# Side-chain changes in a nanobody designed against a polyketide cyclase

The target was a polyketide cyclase from Pseudomonadota, or possibly a single domain of that protein. The site under study was a surface made up largely of β-strands, together with adjoining loops and part of a helix. The binder was a 126-residue nanobody (VHH).

Target sequence: MSFMADDCVFEANAGPDVSGTVFRGRDEVRRGFMRAWQAFPDARWSDARHFISGDRGCSEWIFSGTGVDGKIIEVAGCDLFRFQGDKIAVKNSFRKHRS

Starting nanobody sequence: EVQLVESGGGLVQPGGSLRLSCAASGRTSSTAAMAWFRQAPGQEREFVAGILWPFDVTLYADSVRGRFTNSRDNSKNTLYLQMNSLRAEDTAVYYCAASKVFSLRSVGEPEGYDYWGQGTLVTVSS

Co-folded model of the target and the binder:
């Protein structure tokens, strides 16, 4: 968690609010990341493409992993970033929904 | 195609500091992870620190946590490893590695990385 700002925000790709579940501050954000990683121990981000422009950035990728029911998930997604110096102030995550 | 060149190795006394650099070139915008590994004589390569793109999460081996710090210069496409409070057991060839795929299961394994530098030697001795 060393690259997250003290007052960082993580906007998850899902949740009850317009921006998904929102985690605020390093402690909440760390727990949010840990929860997501624990849900998919075999998580993979592949086919990544990244760019940075000033204090903004984007990462595009394919996310895959095995859910609790053993089914494989594979979806395109992205993260939108706002930086504060070399640290991340906001990480706003999106994933495609497959129906 | 990504090319990695390490530099900044050298001889340093115990308790000293050293800063390693990894200059990346080529299709660097397509990498999902970068990491530092080290290899002492007669040992396998050992994970030291790793960064998930866009360098927003750093993972450290327990043996270096609190002593080593990753940082990045986005304008130079260069990854740095600041090594403080060095000990004799930190003596090794240090390698920069990069991968097209980030996998939590393999982040600490050399097999999880597609590109490697030649290495830079760090010797910690009085």
């Amino acid at each position: 968690m060393s690259f997250m700002a003290d007052d960082c925000v993580f906007e998850a790709n899902a949740g009850p609010d317009v921006s998904g579940t929102v985690f605020r501050g390093r402690d909440e954000v760390r727990r949010g990341f840990m929860r997501a990683w624990q849900a998919f121990p075999d998580a993979r981000w592949s086919d990544a493409r990244h760019f940075i422009s000033g204090d903004r950035g984007c990462s595009e990728w394919i996310f895959s992993g095995t859910g609790v029911d053993g089914k494989i998930i594979e979806v395109a997604g992205c993260d939108l970033f706002r930086f504060q110096g070399d640290k991340i102030a906001v990480k706003n995550s999106f994933r495609k929904h497959r129906s | 195609e990504v090319q990695l060149v390490e530099s900044g190795g050298g001889l340093v006394q115990p308790g000293g500091s050293l800063r390693l650099s990894c200059a990346a070139s080529g299709r660097t915008s397509s990498t999902a992870a970068m990491a530092w590994f080290r290899q002492a004589p007669g040992q396998e390569r050992e994970f030291v620190a790793g960064i998930l793109w866009p360098f927003d999460v750093t993972l450290y081996a327990d043996s270096v946590r609190g002593r080593f710090t990753n940082s990045r210069d986005n304008s130079k496409n260069t990854l740095y490893l600041q090594m403080n409070s060095l000990r004799a057991e930190d003596t090794a060839v240090y390698y920069c590695a990069a991968s097209k795929v980030f996998s939590l299961r393999s982040v600490g394994e050399p097999e999880g990385y597609d590109y490697w530098g030649q290495g830079t030697l760090v010797t910690v001795s009085s």

All structures and effects reported here came from computational prediction, and none was measured. Residues are numbered sequentially along each chain, without an antibody numbering scheme.

In the starting model, CDR1 hydrogen-bonded to target His50. CDR2 covered a largely hydrophobic surface that included target Phe3, Trp37 and Phe81, and CDR3 made backbone hydrogen bonds with target Ala43 and Trp45. Each mutant was built from and compared with the parent sequence, meaning the best design up to that point. All changes were made in the binder.

## Ser103 to Met and Arg105 to Val

With these two CDR3 changes, the binder was predicted to hold the target less firmly. In the parent, Ser103 grazed target Ala43 and Arg44, while Arg105 lay against target Asp42. The mutant could not be placed reliably, so its contacts were unknown. Losing a positive charge beside an aspartate may have been costly, but the two changes could not be separated. Neither was kept.

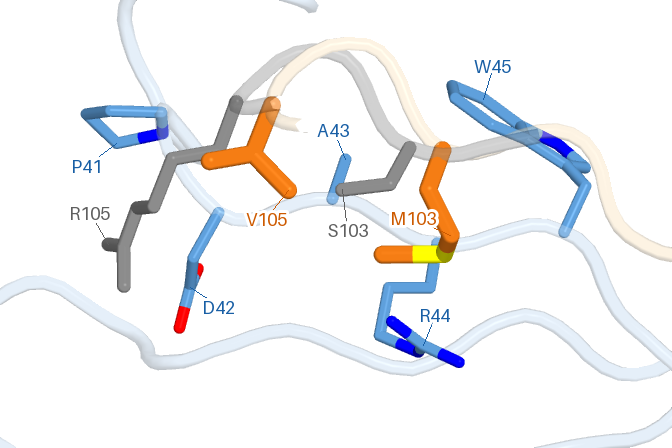
Ser103 to Met and Arg105 to Val are overlaid on the parent's pose near target Asp42, Ala43 and Arg44, with old side chains in gray, new ones in orange and target residues in blue. Here and below, any dashes link polar atoms that lie close in one sampled model; the text goes by what most predictions agree on, which may be fewer bonds.

## Leu52 to Phe and Phe55 to Gly

This CDR2 mutant performed far better than the parent in the prediction. Leu52 had made no consistent contact, whereas Phe52 reached target Trp45, plausibly a good aromatic partner. Phe55 had only brushed target Phe3, and Gly55 remained marginal, so removing that ring sacrificed little and may have let the loop settle.

Binder Thr28, Ser29 and Trp53 also gained hydrogen bonds to target His50, while framework Asn70 lost contact with target Phe3. The gain belonged to the pair of changes, and the mutant became the parent sequence.

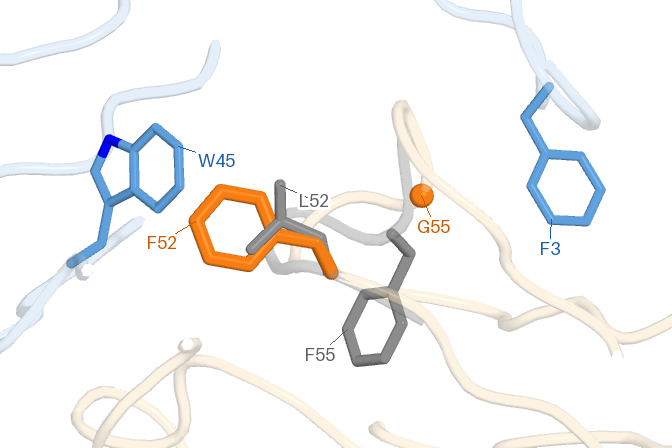
Leu52 to Phe and Phe55 to Gly are shown with target Phe3 and Trp45.

## Phe52 to Trp and Arg105 to Tyr

Introduced together, these changes were a large setback for predicted binding. They replaced the CDR2 ring that met target Trp45 and the CDR3 side chain that met target Asp42, and no dependable pose emerged. The larger indole may have fitted poorly, or the lost charge may have mattered. The parent was retained.

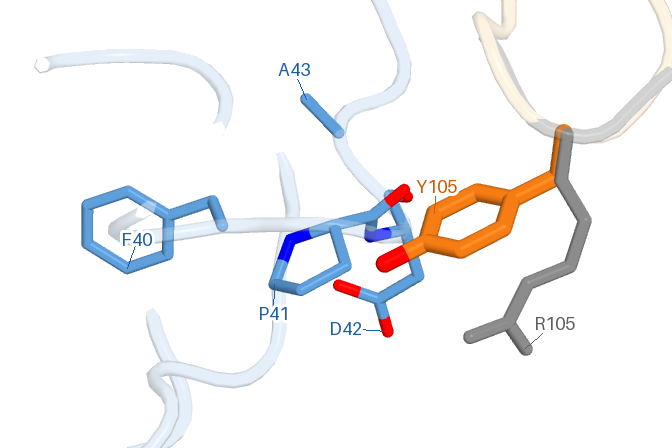
Arg105 to Tyr is overlaid on the parent's pose beside target Phe40, Pro41, Asp42 and Ala43.

## Thr28 to Ser and Val101 to Leu

This mutant marked a large regression in modelled binding and was discarded. In the parent, Thr28 in CDR1 hydrogen-bonded through its backbone to target His50, and Val101 in CDR3 rested against target Arg44 and Ser46. The mutant's position on the target was too uncertain to interpret. Both changes were chemically conservative, but each removed a β-branched residue, which could have altered the shape of the loops.

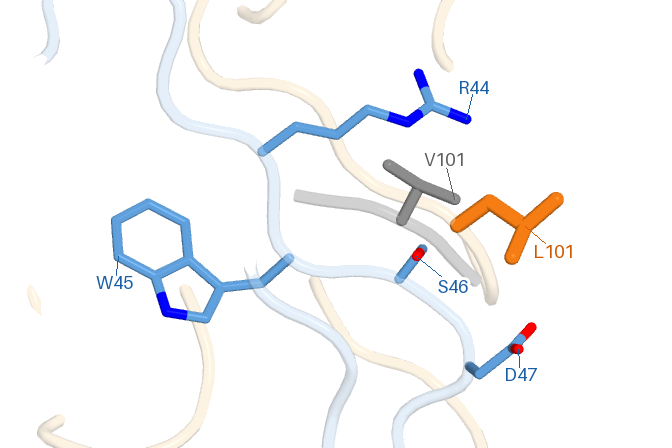
Val101 to Leu is overlaid on the parent's pose next to target Arg44, Trp45, Ser46 and Asp47.

## Ala32 to Ile and Val57 to Asn

The predicted affinity of this mutant came out about even with that of the parent. In CDR1, Ala32 had scarcely reached target Ala48, whereas Ile32 contacted Trp45, Ala48, His50 and Trp61. In CDR2, Asn57 met target Phe33 and Trp37 as valine had, although a polar amide is a less natural partner for those rings.

Binder Asp56, Leu59 and Arg72 gained contacts with target Phe33, Trp37 and Phe3, respectively, but the recently acquired hydrogen bonds to His50 disappeared. Gains and losses may have cancelled, and the parent was kept.

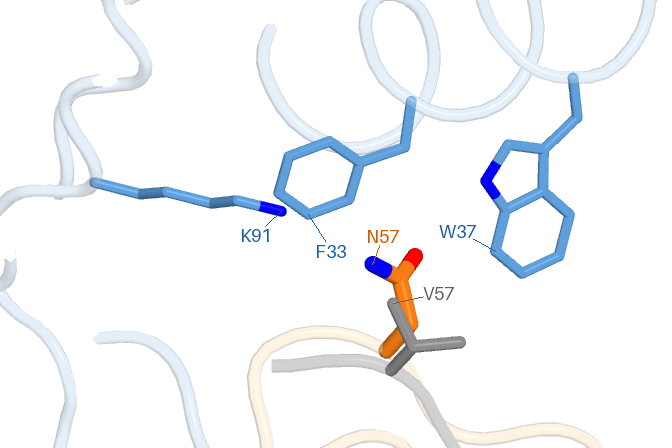
Val57 to Asn is shown with target Phe33, Trp37 and Lys91.

## Ser29 to Phe and Phe52 to Asn

Taken together, these changes appeared to disfavor binding strongly in the model. Ser29 in CDR1 had bonded to target His50 through its backbone, and Phe52 had lain against target Trp45. No trustworthy complex was obtained. Asparagine would offer Trp45 much less nonpolar surface, and a bulky ring at position 29 might disturb the backbone pairing. Neither change was carried forward.

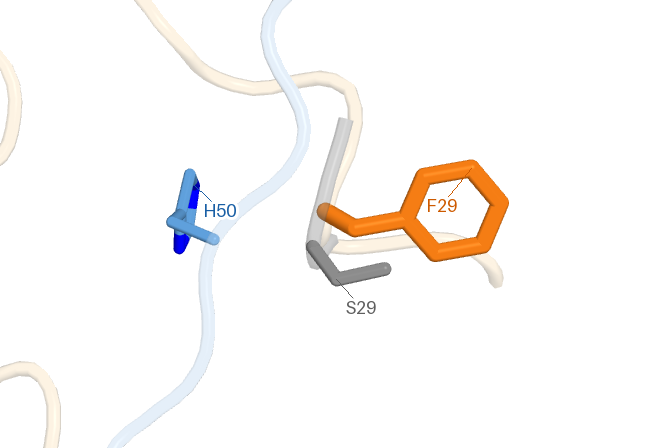
Ser29 to Phe is overlaid on the parent's pose beside target His50.

## Thr58 to Tyr and Arg105 to Glu

With these changes, the binder was expected to hold the target much less firmly. Thr58 in CDR2 had hydrogen-bonded to target Ser2, and Arg105 had contacted target Asp42. The prediction did not settle on a credible arrangement. Glutamate would bring a negative charge near Asp42, and tyrosine might crowd the target's N-terminus, but both explanations were inferences. The parent was unchanged.

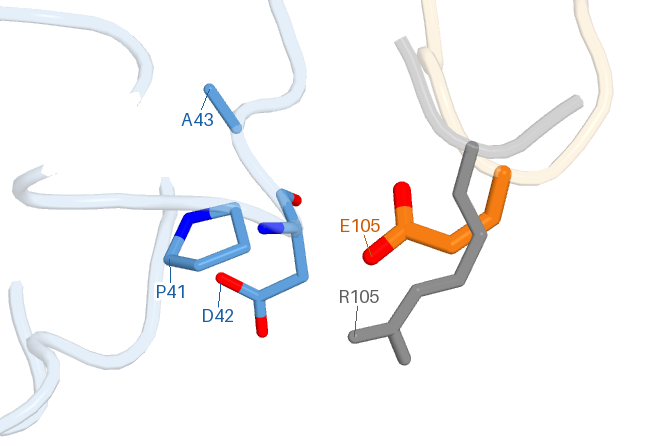
Arg105 to Glu is overlaid on the parent's pose near target Pro41, Asp42 and Ala43.

## Pro54 to Phe

This mutant outperformed the parent in predicted binding. Pro54 in CDR2 had contacted target Phe81, Phe83 and Ile88. Phe54 retained Phe81 and Phe83 and exchanged Ile88 for His50, suggesting that a larger, flat ring suited this aromatic cluster.

Elsewhere, binder Phe52 reached target Trp61, and Asn70 gained a backbone hydrogen bond to target Ser2. The improvement came even though binder Asp56 moved close to the like-charged target Asp79, and the added His50 hydrogen bonds from Thr28, Ser29 and Trp53 were lost. Phe54 entered the parent sequence.

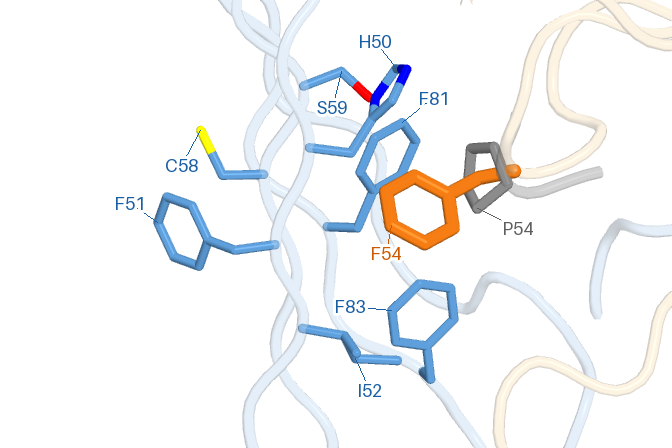
Pro54 to Phe is shown among target His50, Ile52, Phe81 and Phe83.

## Phe54 to Leu and Thr58 to Ile

These CDR2 changes were a setback for computed binding. Leu54 touched target Ile52 and Phe81 but no longer His50 or Phe83. Ile58 lay against target Ser2 and Phe3, where threonine had by then made only glancing contact with Phe3 and Trp37. Binder Phe52 also lost target Trp61, and Asn70 lost target Phe3. The result was consistent with a preference for phenylalanine at position 54, although Ile58 may have contributed. Both changes were dropped.

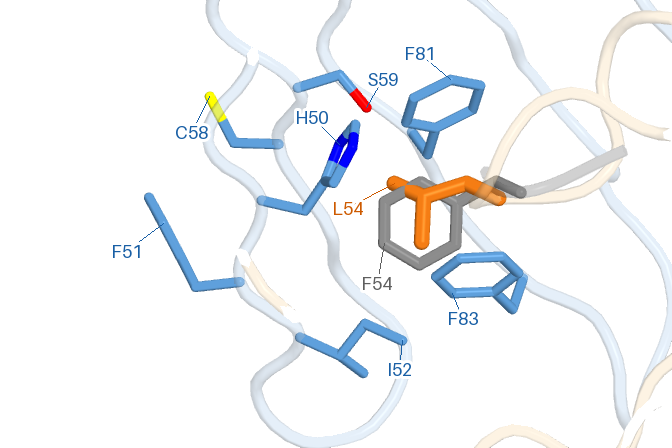
Phe54 to Leu is shown with target His50, Ile52, Phe81 and Phe83.

## Thr58 to Val and Arg105 to Gly

This mutant regressed from the parent in the prediction and was not kept. Val58 made fuller contact with target Phe3 than threonine had, while Gly105 only skimmed target Pro41, Asp42 and Ala43. The lost arginine contact with Asp42 was a plausible cause. Every mutant that replaced Arg105 had fared worse, but each also carried a second change.

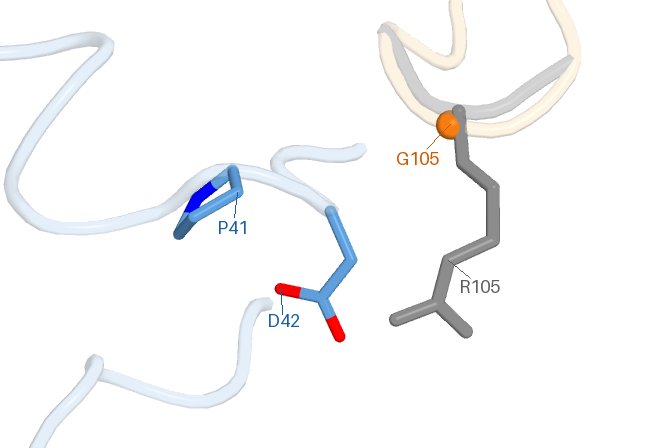
Arg105 to Gly is shown beside target Pro41 and Asp42.

## Thr31 to Ile and Thr58 to Ser

The modelled affinity of this mutant came out ahead of the parent's. Ile31 in CDR1 preserved threonine's backbone hydrogen bond to target His50, an interaction that needs no particular side chain. Ser58 settled against target Phe3, which Thr58 had only grazed. However, isoleucine and valine had also reached Phe3 in poorer mutants, so the contacts did not clearly explain the gain. Both changes joined the parent sequence.

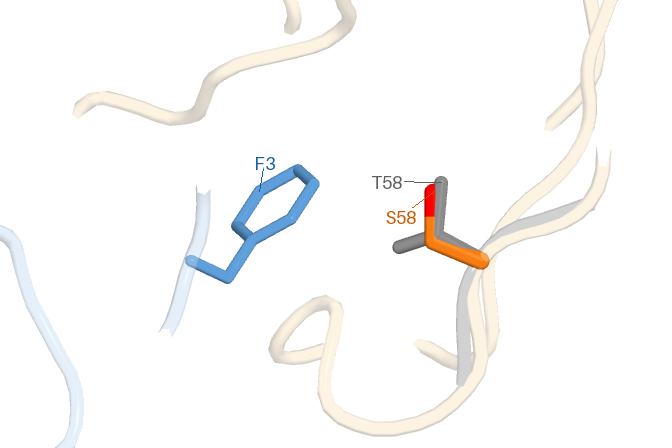
Thr58 to Ser is shown next to target Phe3.

## Ser103 to Tyr

On its own, this CDR3 change appeared to disfavor binding in the model. Ser103 had been at the fringe of target Ala43 and Arg44, whereas Tyr103 lay along Arg44 and hydrogen-bonded to it. The added contacts did not account for the decline. Since the mutant with Met103 had also been worse, a large side chain may be awkward between the backbone-paired Phe102 and Leu104. Serine was retained.

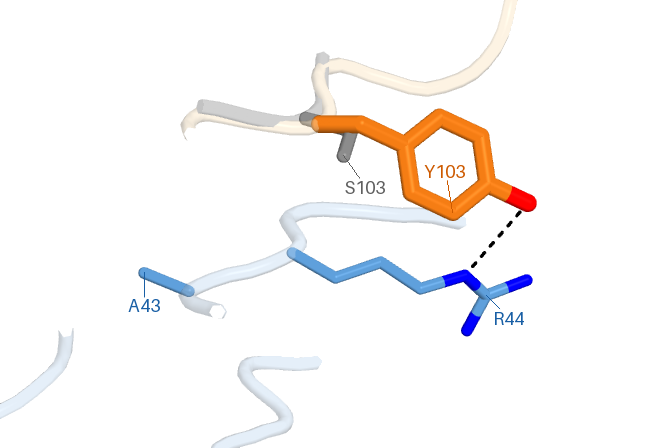
Ser103 to Tyr is shown with target Ala43 and Arg44.

## Phe54 to Tyr and Phe102 to Tyr

With a hydroxyl added to each ring, the binder was predicted to hold the target far less firmly. Tyr54 kept the contacts with target His50, Phe81 and Phe83 and added a hydrogen bond to the backbone of target Phe51. Tyr102 in CDR3 kept both the packing and the backbone pairing with target Trp45. No lost contact explained the drop, though burying a polar group at either position could have been costly. The parent was kept.

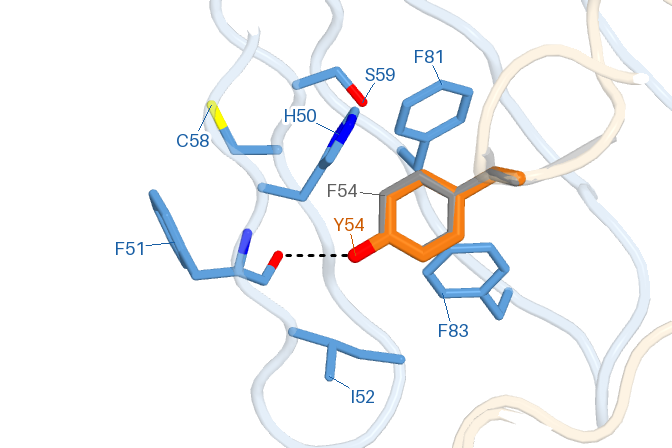
Phe54 to Tyr is shown among target His50, Phe51, Phe81 and Phe83.

## Ala32 to Asn and Phe102 to Tyr

This mutant performed far worse than the parent in the computed comparison and was discarded. Ala32 had lightly touched target Trp45, Ala48 and His50, whereas Asn32 hydrogen-bonded to the Trp45 backbone and contacted Ala48. Tyr102 again preserved the interactions with Trp45. Binder Phe52 lost target His50, and Ser58 lost target Phe3. The recurrence of Tyr102 in a large decline cast suspicion on it without isolating it.

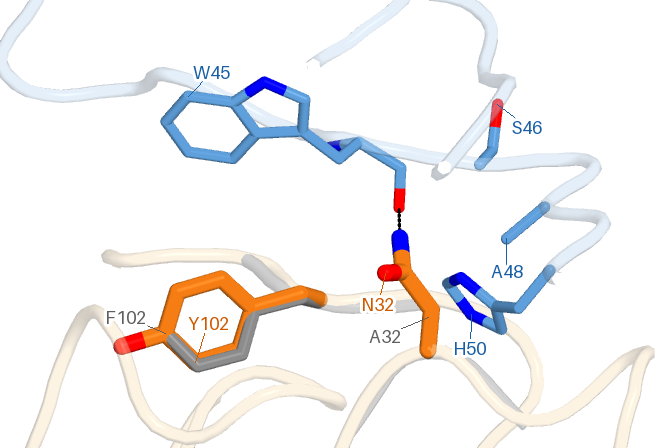
Ala32 to Asn and Phe102 to Tyr are shown with target Trp45, Ser46, Ala48 and His50.

## Phe102 to His

Introduced alone, this change was a large setback for predicted binding. His102 still lay against target Trp45 and paired with its backbone. Binder Phe52, however, lost target His50 and Trp61. New contacts from Val57 to target Phe33 and from Ser71 to target Phe3 evidently did not compensate, nor did the separation of Asp56 from target Asp79. Together with the tyrosine mutants, this suggested that position 102 favored a wholly nonpolar ring. Phenylalanine was retained.

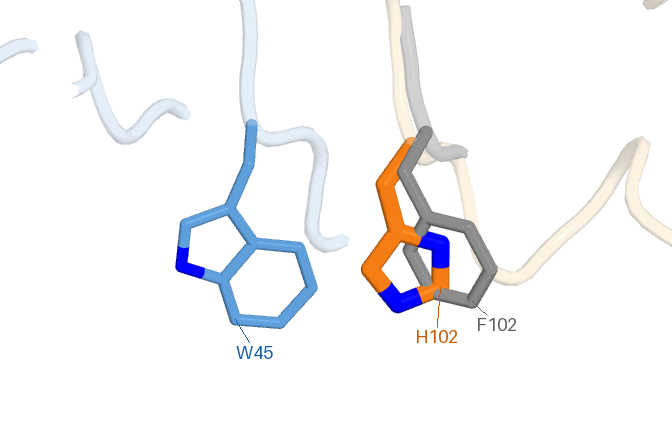
Phe102 to His is shown against target Trp45.

## Lys100 to Leu

This CDR3 mutant showed essentially no change from the parent in modelled binding. Lysine and leucine both made only faint contact with the target stretch from Trp45 to Asp47 and with Ala48. The position was probably too peripheral for the loss of charge to matter, and the parent was kept.

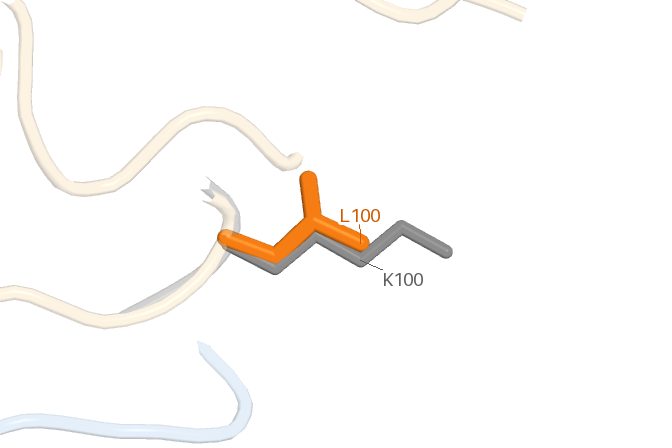
Lys100 to Leu is shown, with no target residue near enough to be drawn.

## The resulting design

The best design carried Thr31 to Ile, Leu52 to Phe, Pro54 to Phe, Phe55 to Gly and Thr58 to Ser. Its predicted binding was far better than that of the starting nanobody, although the interface was modelled with only moderate confidence.

Final nanobody sequence: EVQLVESGGGLVQPGGSLRLSCAASGRTSSIAAMAWFRQAPGQEREFVAGIFWFGDVSLYADSVRGRFTNSRDNSKNTLYLQMNSLRAEDTAVYYCAASKVFSLRSVGEPEGYDYWGQGTLVTVSS

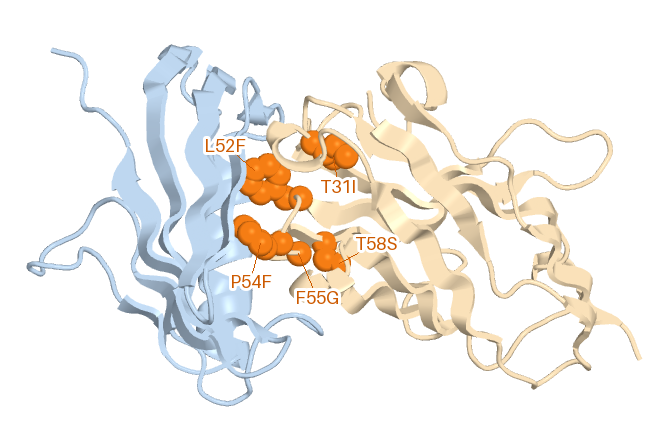
The whole final complex is shown with the target in pale blue, the binder in pale orange and side chains that differ from the start as orange spheres.

## What the predictions favored for this target

The predictions favored nonpolar aromatic rings against the target's own rings. Binder Phe54 met target His50, Phe81 and Phe83, Phe52 met Trp45, His50 and Trp61, and Phe102 met Trp45. The evidence was most direct at positions 54 and 102, where single changes were tested.

Backbone hydrogen bonds flanked this core, from binder Ser29 and Ile31 to target His50, and from Phe102 and Leu104 to target Trp45 and Ala43. The best model also placed binder Val57 and Leu104 against target Trp37, and Asp56 in a salt bridge with target Lys91. Small residues at binder positions 55, 58 and 103, valine at 101 and arginine at 105 near target Asp42 were favored, though mostly on evidence from paired changes. Position 100 tolerated either lysine or leucine.

The predictions argued against a polar ring at position 102 and bulk at 103, and less directly against replacing Phe52, Phe54 or Arg105. An extra hydrogen bond was not sufficient reason to accept a change, since mutants that gained one through Tyr103, Tyr54 or Asn32 were all predicted to bind less well.